The starting design is an 89-residue minibinder against an Ohr family peroxiredoxin from Enterococcus faecium.

The target: IDRPGIHSEGTNPEQLFAAGYASCFNGAVQHMLEENNIESDSEVKARVSLFQLEDGGYRIGVVLEVSLPGLEKDQAEKIAEEAHAFCPYSKATRGNIDVEVTIVE

The starting design: METFADLMKELADLLMDEADDDDDGDDTDFYAEMAAEMFEEQAEMAEKMDEKKAKKFAKNQAKSLLSTFEDNGFNDKLIKALKKFLEKM

The two are predicted to dock like this:
Amino acid sequence: IDRPGIHSEGTNPEQLFAAGYASCFNGAVQHMLEENNIESDSEVKARVSLFQLEDGGYRIGVVLEVSLPGLEKDQAEKIAEEAHAFCPYSKATRGNIDVEVTIVE
Amino acid sequence: METFADLMKELADLLMDEADDDDDGDDTDFYAEMAAEMFEEQAEMAEKMDEKKAKKFAKNQAKSLLSTFEDNGFNDKLIKALKKFLEKM
């Protein structure tokens, strides 16, 4: 497996985590849209970063960029917040790593 | 025509194949299996939808994965499979 910052054809744990999170979170977004009787396209892009700590260990950070083109920003943020509470990846990471959820245009 | 379920399986197979070639232990296998399970779950969700809704869902999911794979530098085989699927939508 390749470390972050090495550009090879291999796949690393951070990339795999990003793929799973994006798929899971976008499914959660669609679930929340359905529960709120809202019809909209959605797209989630997950970015996972690896940071070296001062003690030589590592932590990850996640940014979830959520696009909800049919919704106003405050409604989109509410849907994303509900999805964040619902998503199994979010539940697994809460309180442990930084996950940022942002609405993008 | 290949279905969204076929795409999810192809992506899962490609991820699992790369994880099997890595000798660094269980971390890669674990994450690859997690991603594969999520892809399978997405395919199962689409199978329960009517055809029009399933097509829209599949397009949204494929776009999300493509964006994520490109930003994170996944290998070209994965990206190409997603682009081929989207070109046929």
């Amino acid at each position: 497996i390749d470390r972050p910052g090495i550009h090879s054809e291999g796949t690393n744990p951070e990339q795999l985590f990003a793929a799973g999170y994006a798929s899971c979170f976008n499914g959660a977004v669609q679930h929340m849209l359905e529960e709120n009787n809202i019809e909209s396209d959605s797209e989630v892009k997950a970015r996972v970063s690896l940071f070296q700590l001062e003690d030589g260990g590592y932590r990850i950070g996640v940014v979830l960029e959520v696009s909800l083109p049919g919704l106003e920003k405050d409604q989109a943020e509410k849907i994303a917040e509900e999805a964040h509470a619902f998503c199994p990846y979010s539940k697994a990471t809460r309180g442990n790593i930084d996950v940022e959820v942002t609405i993008v245009e | 025509m290949e279905t969204f379920a076929d795409l999810m399986k192809e992506l899962a197979d490609l991820l699992m194949d790369e994880a099997d070639d890595d000798d660094d232990g269980d971390d890669t296998d674990f994450y690859a299996e997690m991603a594969a399970e999520m892809f399978e779950e997405q395919a199962e969700m689409a199978e329960k939808m009517d055809e029009k809704k399933a097509k829209k869902f599949a397009k949204n999911q494929a776009k999300s994965l493509l964006s994520t794979f490109e930003d994170n530098g996944f290998n070209d085989k994965l990206i190409k499979a997603l682009k081929k699927f989207l070109e046929k939508m």

The binder's second helix lies across a largely nonpolar patch formed by the target's Pro13, Leu16, Phe17 and Tyr89. Its third helix runs between a target helix carrying Ala22 and Asn26 and a target strand carrying Val44 through Arg47. All structures and binding effects here are computed, and none has been measured. Throughout, mutated residues belong to the binder, and the partners they touch belong to the target.

## Lys63 and Asp71

Lys63 grazes the target's Glu43, while Asp71 forms salt bridges with Lys45 and Arg47. In what direction, if any, would Lys63 to Arg and Asp71 to Glu move binding?

Upward, by prediction, and we keep both. Arg63 now also brushes Asp41, and Glu71 retains the salt bridges. Longer side chains may reach their partners more comfortably, but such similar contacts hardly explain the gain.

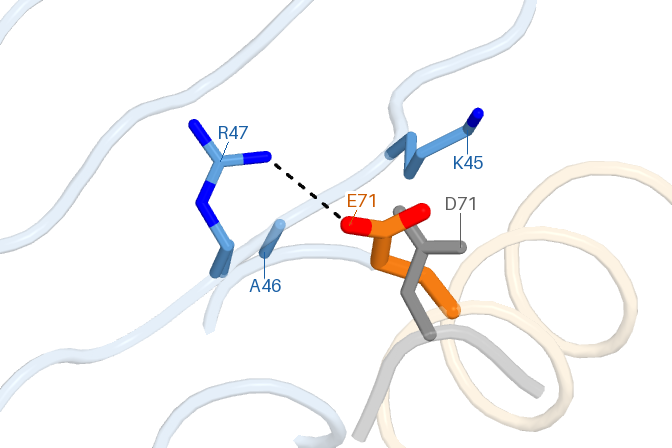
Asp71 to Glu beside target Lys45 and Arg47, with the old side chain gray, the new one orange and target residues blue. Throughout, dashed lines are the polar contacts of just the one model drawn; a bond that most other predictions lack is treated as absent in the text.

## Lys53 and Phe74

Lys53 pairs with the target's Glu34, and Phe74 rests against Gln15 and Leu16. Is a variant with Lys53 to Leu and Phe74 to Lys better than, worse than or the same as the best design so far?

Worse, as computed, and no reliable binding pose emerges. Removing a salt bridge or putting charge in place of aromatic packing could each be responsible.

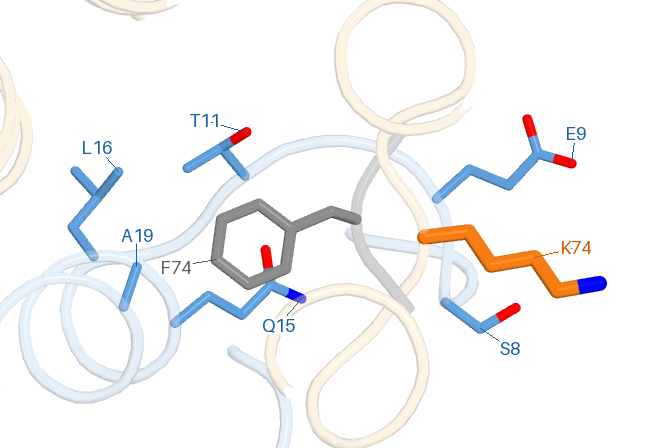
Phe74 to Lys near target Gln15, Leu16 and Ala19.

## Gln42, Asn60 and Thr68

Gln42 skims the target's Ser23 and Gly27, and Asn60 hydrogen-bonds to Asn26 and Ser42. Thr68 sits among Ala18, Ala22 and Ala46, bonding to the backbone of Val44 and Ala46. How does affinity compare after Gln42 to Lys, Asn60 to Val and Thr68 to Val?

Predicted affinity falls short, and the pose is uncertain. Valine has threonine's shape without its hydroxyl, so lost hydrogen bonding is plausible, though no mutation is isolated.

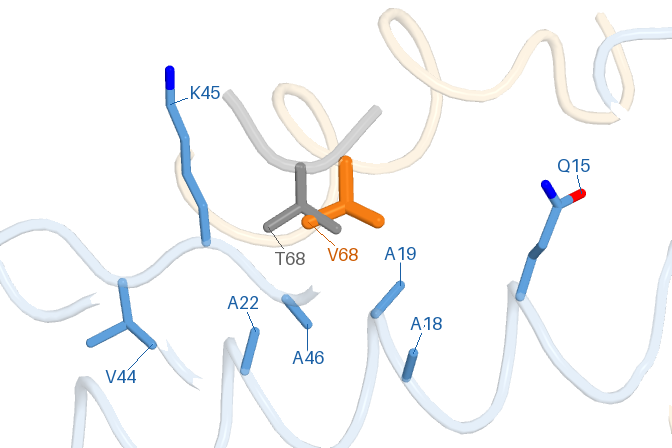
Thr68 to Val among target Ala18, Ala22, Val44 and Ala46.

## Ala35, Asn72 and Gly73

Ala35 lies near the target's Leu16, Gly20 and Tyr89, Asn72 bonds to Gln15 and the Ala46 backbone, and Gly73 brushes Gly10 and Gln15. What are Ala35 to Glu, Asn72 to Tyr and Gly73 to Lys likely to do to binding?

Diminish it, the prediction says, leaving no dependable pose. Each side chain grows, which may crowd the interface, and Glu35 would bring charge to a nonpolar patch.

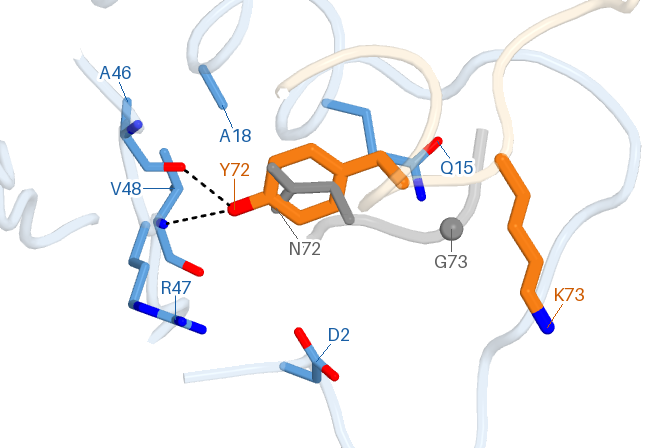
Asn72 to Tyr and Gly73 to Lys near target Gln15 and Ala46.

## Asp22 and Ala32

Asp22, in a loop, has no lasting partner, and Ala32 just reaches the target's Leu16. Which way, if any, would Asp22 to Glu and Ala32 to Leu move binding?

Predicted binding stays about where it is, so neither is kept. Leu32 packs against Leu16 while Glu22 remains free. An added nonpolar contact need not bring a gain.

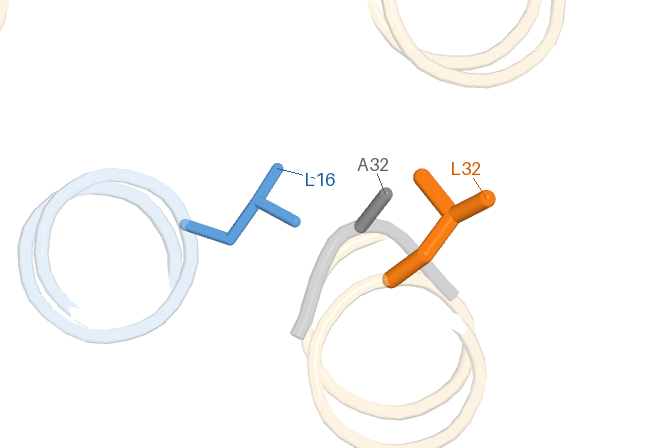
Ala32 to Leu beside target Leu16.

## Asp22, Lys53, Asn60 and Thr68

Asp22 is still free, Lys53 pairs with the target's Glu34, and Asn60 and Thr68 bond to target backbone. Is the design better, worse or the same with Asp22 to Glu, Lys53 to Arg, Asn60 to Leu and Thr68 to Ile?

Far worse in the prediction, with no trustworthy placement. Positions 60 and 68 again turn nonpolar together, which suggests that at least one needs its polar group.

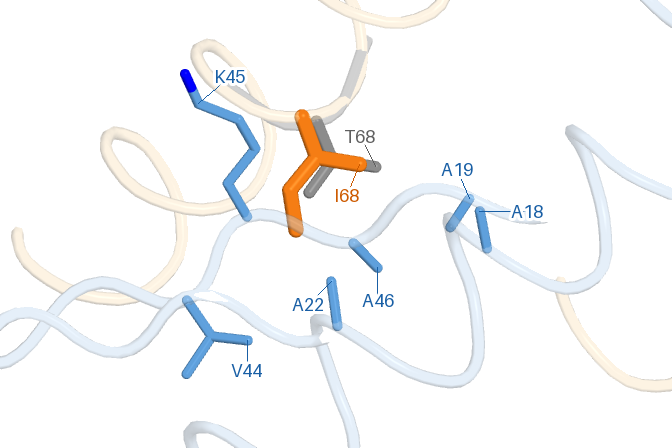
Thr68 to Ile, overlaid on the earlier design's pose, near target Ala22, Val44 and Ala46.

## Leu15, Ala19, Glu71 and Asn72

The binder's Leu15 touches target Leu16, its Ala19 has no regular partner, its Glu71 pairs with Lys45 and Arg47, and its Asn72 bonds to Gln15 and Ala46. How does affinity compare after Leu15 to Met, Ala19 to Gln, Glu71 to Arg and Asn72 to Arg?

Computed affinity falls far short, and the pose is unresolved. The new arginines would approach an already positive strand, making repulsion a reasonable suspect.

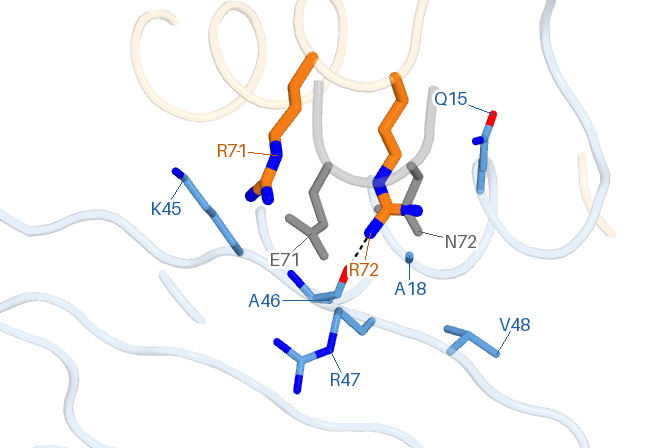
Glu71 to Arg and Asn72 to Arg near target Gln15, Lys45 and Arg47.

## Asp20 and Asp22

Neither of these aspartates holds a contact with the target. What are Asp20 to Phe and Asp22 to Glu likely to do?

Next to nothing, as modelled, and we leave both behind. Glu22 only brushes Thr11 and Phe20 finds no partner, so the ring presumably has nothing to contribute.

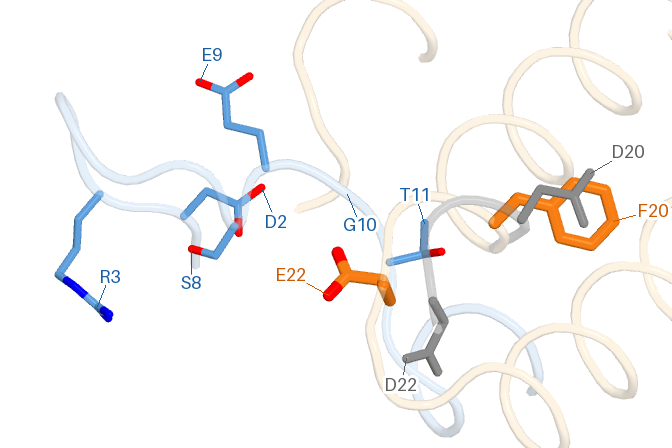
Asp20 to Phe and Asp22 to Glu with target Glu9, Gly10 and Thr11.

## Met38 and Ser64

Met38 leans on the target's Cys24 and Tyr89, while Ser64 hydrogen-bonds to Asn26 and the Val44 backbone. In what direction, if any, would Met38 to Gln and Ser64 to Thr move binding?

Upward in the prediction, and both carry forward. Thr64 preserves serine's bonds and adds packing against Ala22, probably through its methyl group. Gln38 keeps Cys24 but lets go of Tyr89, and its share of the gain is unknown.

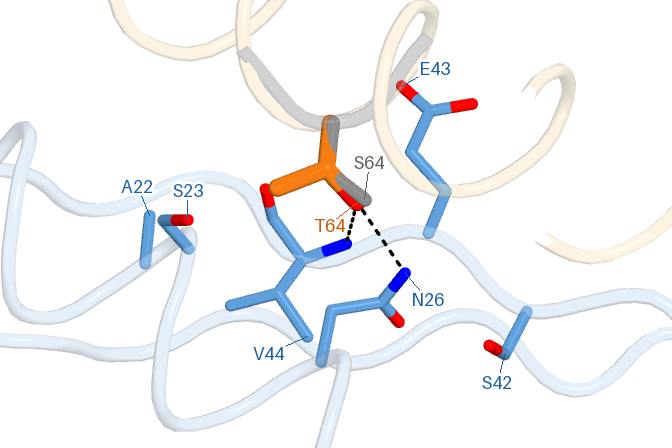
Ser64 to Thr among target Ala22, Asn26 and Val44.

## Leu15 and Glu71

Leu15 meets the target's Leu16, and Glu71 lies along Lys45 with a salt bridge to Arg47. Is a variant with Leu15 to Tyr and Glu71 to Met better, worse or the same?

Worse, by prediction. The new residues keep the old packing partners, but methionine cannot form the salt bridge. The binder's Tyr31 also leaves Pro13 and Leu16, and its Thr68 gains Ala19 but loses the bond to Ala46, so the cost may be spread out.

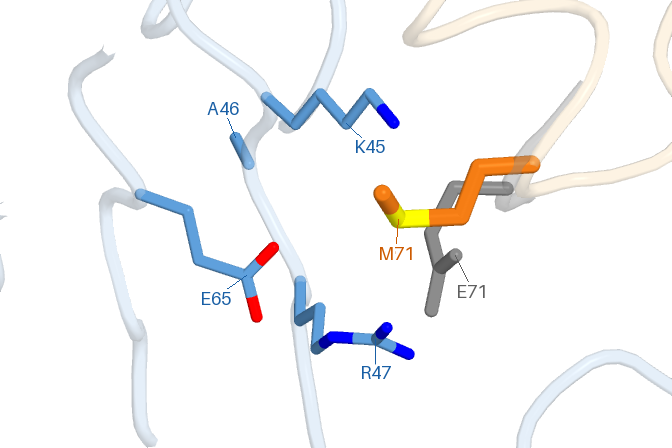
Glu71 to Met beside target Lys45 and Arg47.

## Ala32 and Thr64

Ala32 grazes the target's Leu16, and Thr64 fits among Ala22, Asn26 and Val44. How does a variant with Ala32 to Lys and Thr64 to Gln compare with the best design so far?

It falls short in predicted affinity. Lys32 reaches Leu16, but Gln64 loses the Ala22 packing and the Asn26 hydrogen bond. The binder shifts and trades contacts elsewhere, suggesting that glutamine is too long for this site.

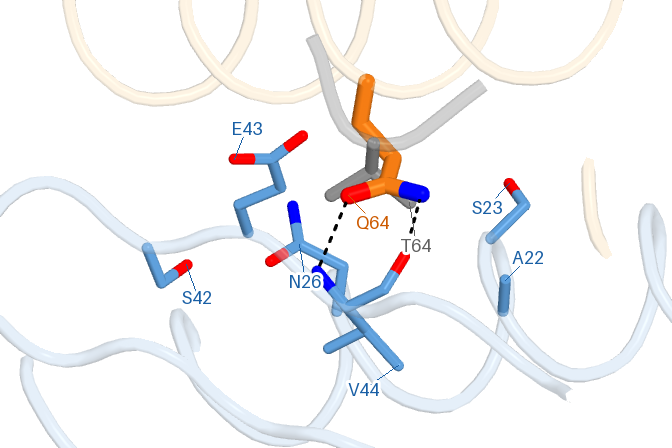
Thr64 to Gln among target Ala22, Asn26 and Val44.

## Asp22, Asp24 and Gln42

Loop residues Asp22 and Asp24 have no settled partners, and Gln42 skims the target's Ser23 and Cys24. What are Asp22 to Ser, Asp24 to Tyr and Gln42 to Glu likely to do to binding?

They are predicted to enhance it, and all are kept. Tyr24 lies across Thr11, Asn12 and Pro13, Ser22 brushes Thr11, and Glu42 hydrogen-bonds to Ser23. The binder's Thr28 also reaches Leu16, and its Lys59 pairs with Asp41. The wider interface probably helps.

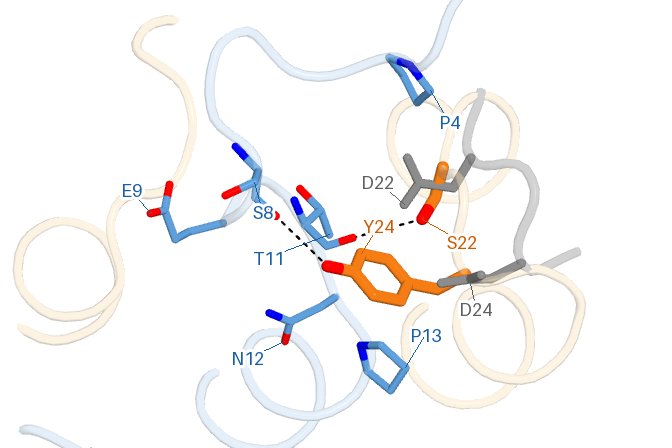
Asp24 to Tyr and Asp22 to Ser beside target Thr11, Asn12 and Pro13.

## Glu18, Asp21, Tyr31 and Ala35

Glu18 just reaches the target's Thr11, Asp21 is free, Tyr31 covers Pro13, Leu16 and Phe17, and Ala35 grazes Leu16. Which way, if any, would Glu18 to Asp, Asp21 to Lys, Tyr31 to Met and Ala35 to Val move binding?

Upward, as computed, and all carry forward. Asp18 bonds to the Thr11 backbone, Lys21 brushes Glu9 and Gly10, Met31 keeps tyrosine's partners, and Val35 packs against Leu16. The binder's Gln38 gains a bond to Gly20, while its Leu15 and Thr28 leave Leu16 and its Met34 leaves Tyr89. The new fit apparently outweighs those losses.

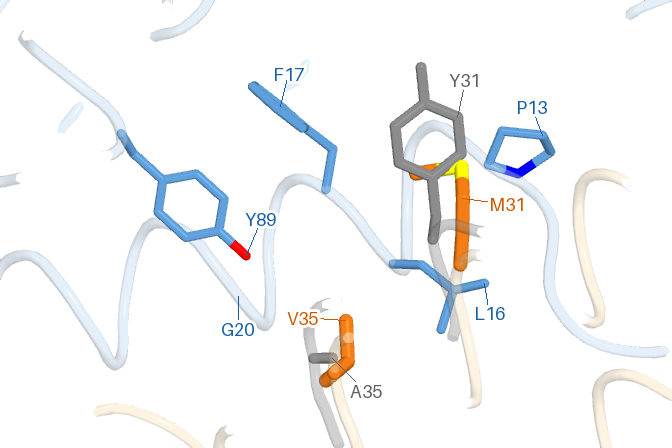
Tyr31 to Met and Ala35 to Val near target Pro13, Leu16 and Phe17.

## Leu65 and Asn72

Leu65 lightly meets the target's Ala19 and Ser23, and Asn72 bonds to Gln15 and the Ala46 backbone. Is the design better, worse or the same with Leu65 to Asn and Asn72 to Arg?

Worse, as modelled. Arg72 keeps Gln15 and reaches Ala18 and the Val48 backbone but gives up Ala46, and the binder's Gly73 loses its bond to Gln15. Asn65 keeps leucine's light contacts. The rearranged bonds may be less favorable, or asparagine may weaken the helix at 65.

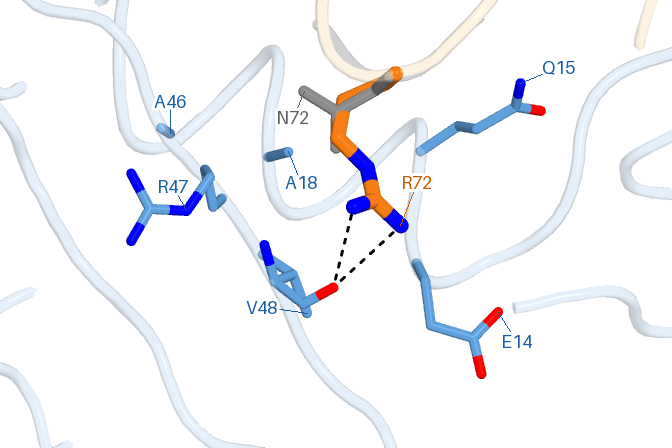
Asn72 to Arg among target Gln15, Ala18, Ala46 and Val48.

## Ala19, Phe39, Lys56 and Phe74

The binder's Ala19 brushes Thr11, and Phe39 skims the target's Ala19 and Ser23. Lys56 engages Glu39 and Ser40, and Phe74 rests on Gln15. How does affinity compare after Ala19 to Asn, Phe39 to Lys, Lys56 to Ile and Phe74 to Trp?

Predicted affinity falls far short, and the binder cannot be placed with confidence. Lost polar contacts at 56, charge at 39 and bulk at 74 are all possible causes.

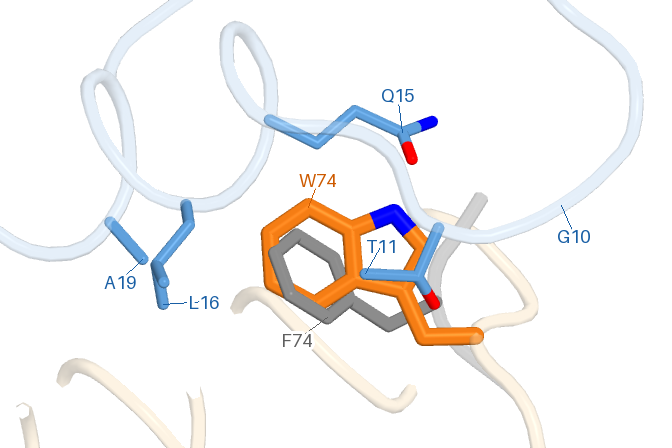
Phe74 to Trp near target Gln15, Leu16 and Ala19.

## Asn60 and Arg63

Asn60 bonds to the target's Asn26 and Gln30 and touches Asp41 and Ser42, while Arg63 lies against Glu43. What are Asn60 to Lys and Arg63 to Lys likely to do to binding?

They are expected to diminish it. Lys60 exchanges the Gln30 hydrogen bond for one to the Ser40 backbone, and Lys63 pairs with Asp41. Meanwhile the binder's Lys56 and Lys59 lose their bonds to those same residues, so the new lysines may merely displace their neighbors.

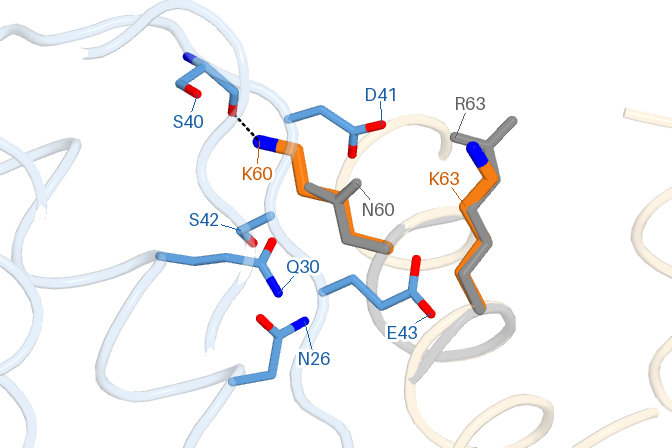
Asn60 to Lys and Arg63 to Lys near target Gln30, Ser40, Asp41 and Glu43.

## Thr64, Phe69 and Phe74

Thr64 bonds to the target's Asn26 and Val44, Phe69 covers its Ala19, and Phe74 meets Gln15. In what direction, if any, would Thr64 to Gln, Phe69 to Leu and Phe74 to His move binding?

Steeply downward, by prediction, with no reliable pose. Glutamine at 64 again accompanies a loss, and replacing the phenylalanines may compound it by thinning the nonpolar packing.

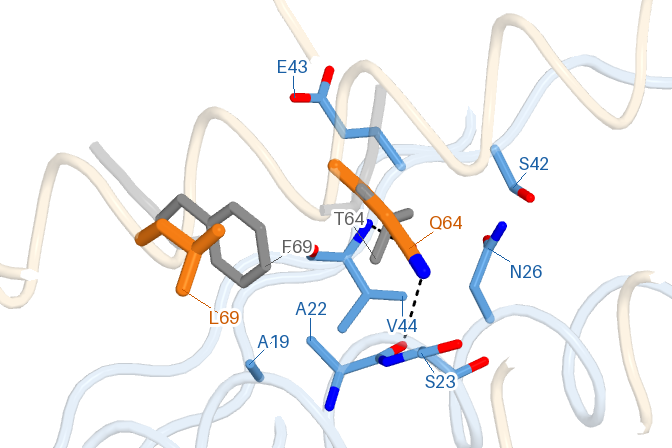
Thr64 to Gln and Phe69 to Leu near target Ala19, Asn26 and Val44.

## Thr28 and Asn75

Thr28 touches the target's Thr11, and Asn75 now has no steady partner. Is a variant with Thr28 to Leu and Asn75 to Ser better, worse or the same?

Better, as computed, and both are kept. Leu28 spreads over Thr11, Asn12, Pro13 and Leu16. The binder's Asp18 gains a backbone-to-backbone bond with Thr11 as its Ser22 loses a bond there, and its Phe74 regains target Ala19. Since Ser75 stays free, leucine seems the likelier contributor, though it is not tested alone.

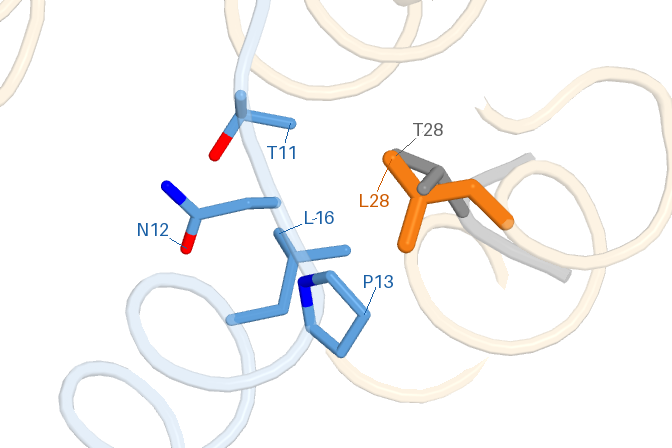
Thr28 to Leu beside target Thr11, Asn12, Pro13 and Leu16.

## Tyr24, Phe39 and Glu71

Tyr24 rests on the target's Asn12 and Pro13, Phe39 skims its Ala19 and Ser23, and Glu71 pairs with Lys45 and Arg47. How does affinity compare after Tyr24 to Met, Phe39 to Ser and Glu71 to Tyr?

It falls far short in the prediction. Met24 keeps its partners, Ser39 loses touch, and Tyr71 reaches Arg3 but forfeits the salt bridges. The binder's Asn60 and Gln61 also lose their bonds to Gln30. The missing charge probably matters, and Phe39 may help support the binder's own fold.

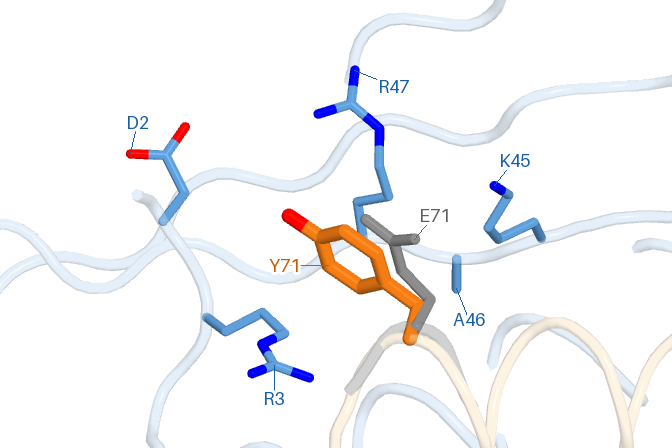
Glu71 to Tyr near target Arg3, Lys45 and Arg47.

## What the target wants

The best design overall is the variant that adds Leu28 and Ser75, and it is predicted to bind far better than the start. It also carries Asp18, Lys21, Ser22, Tyr24, Met31, Val35, Gln38, Glu42, Arg63, Thr64 and Glu71.

Its sequence: METFADLMKELADLLMDDADKSDYGDDLDFMAEMVAEQFEEEAEMAEKMDEKKAKKFAKNQARTLLSTFEENGFSDKLIKALKKFLEKM

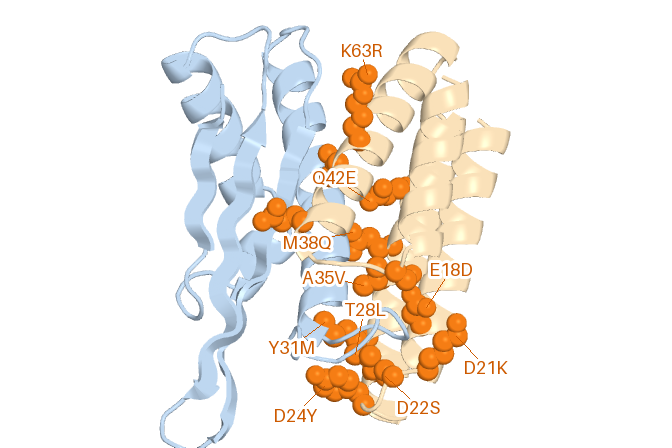
The final complex, with the target pale blue, the binder pale orange and side chains that differ from the start as orange spheres.

The predictions favor a third helix with closely fitted polar groups: threonines at 64 and 68 and asparagine at 72 bonding to the target strand's backbone, and Asn60 and Gln61 meeting target Asn26 and Gln30. They favor complementary charge around these, with Glu71 facing target Lys45 and Arg47 and Lys53 facing target Glu34.

Around the target's Pro13 and Leu16, they favor broad nonpolar cover from Tyr24, Leu28, Met31 and Val35, flanked by hydrogen bonds from Asp18, Gln38 and Glu42. Phe69 and Phe74 cover the target's Ala19.

Because every variant combines mutations, the cautions are inferences. The predictions disfavor making positions 60 and 68 nonpolar, placing long side chains at 64 or 72, removing the acid at 71, crowding lysines around target Asp41, and replacing the phenylalanines at 39, 69 and 74.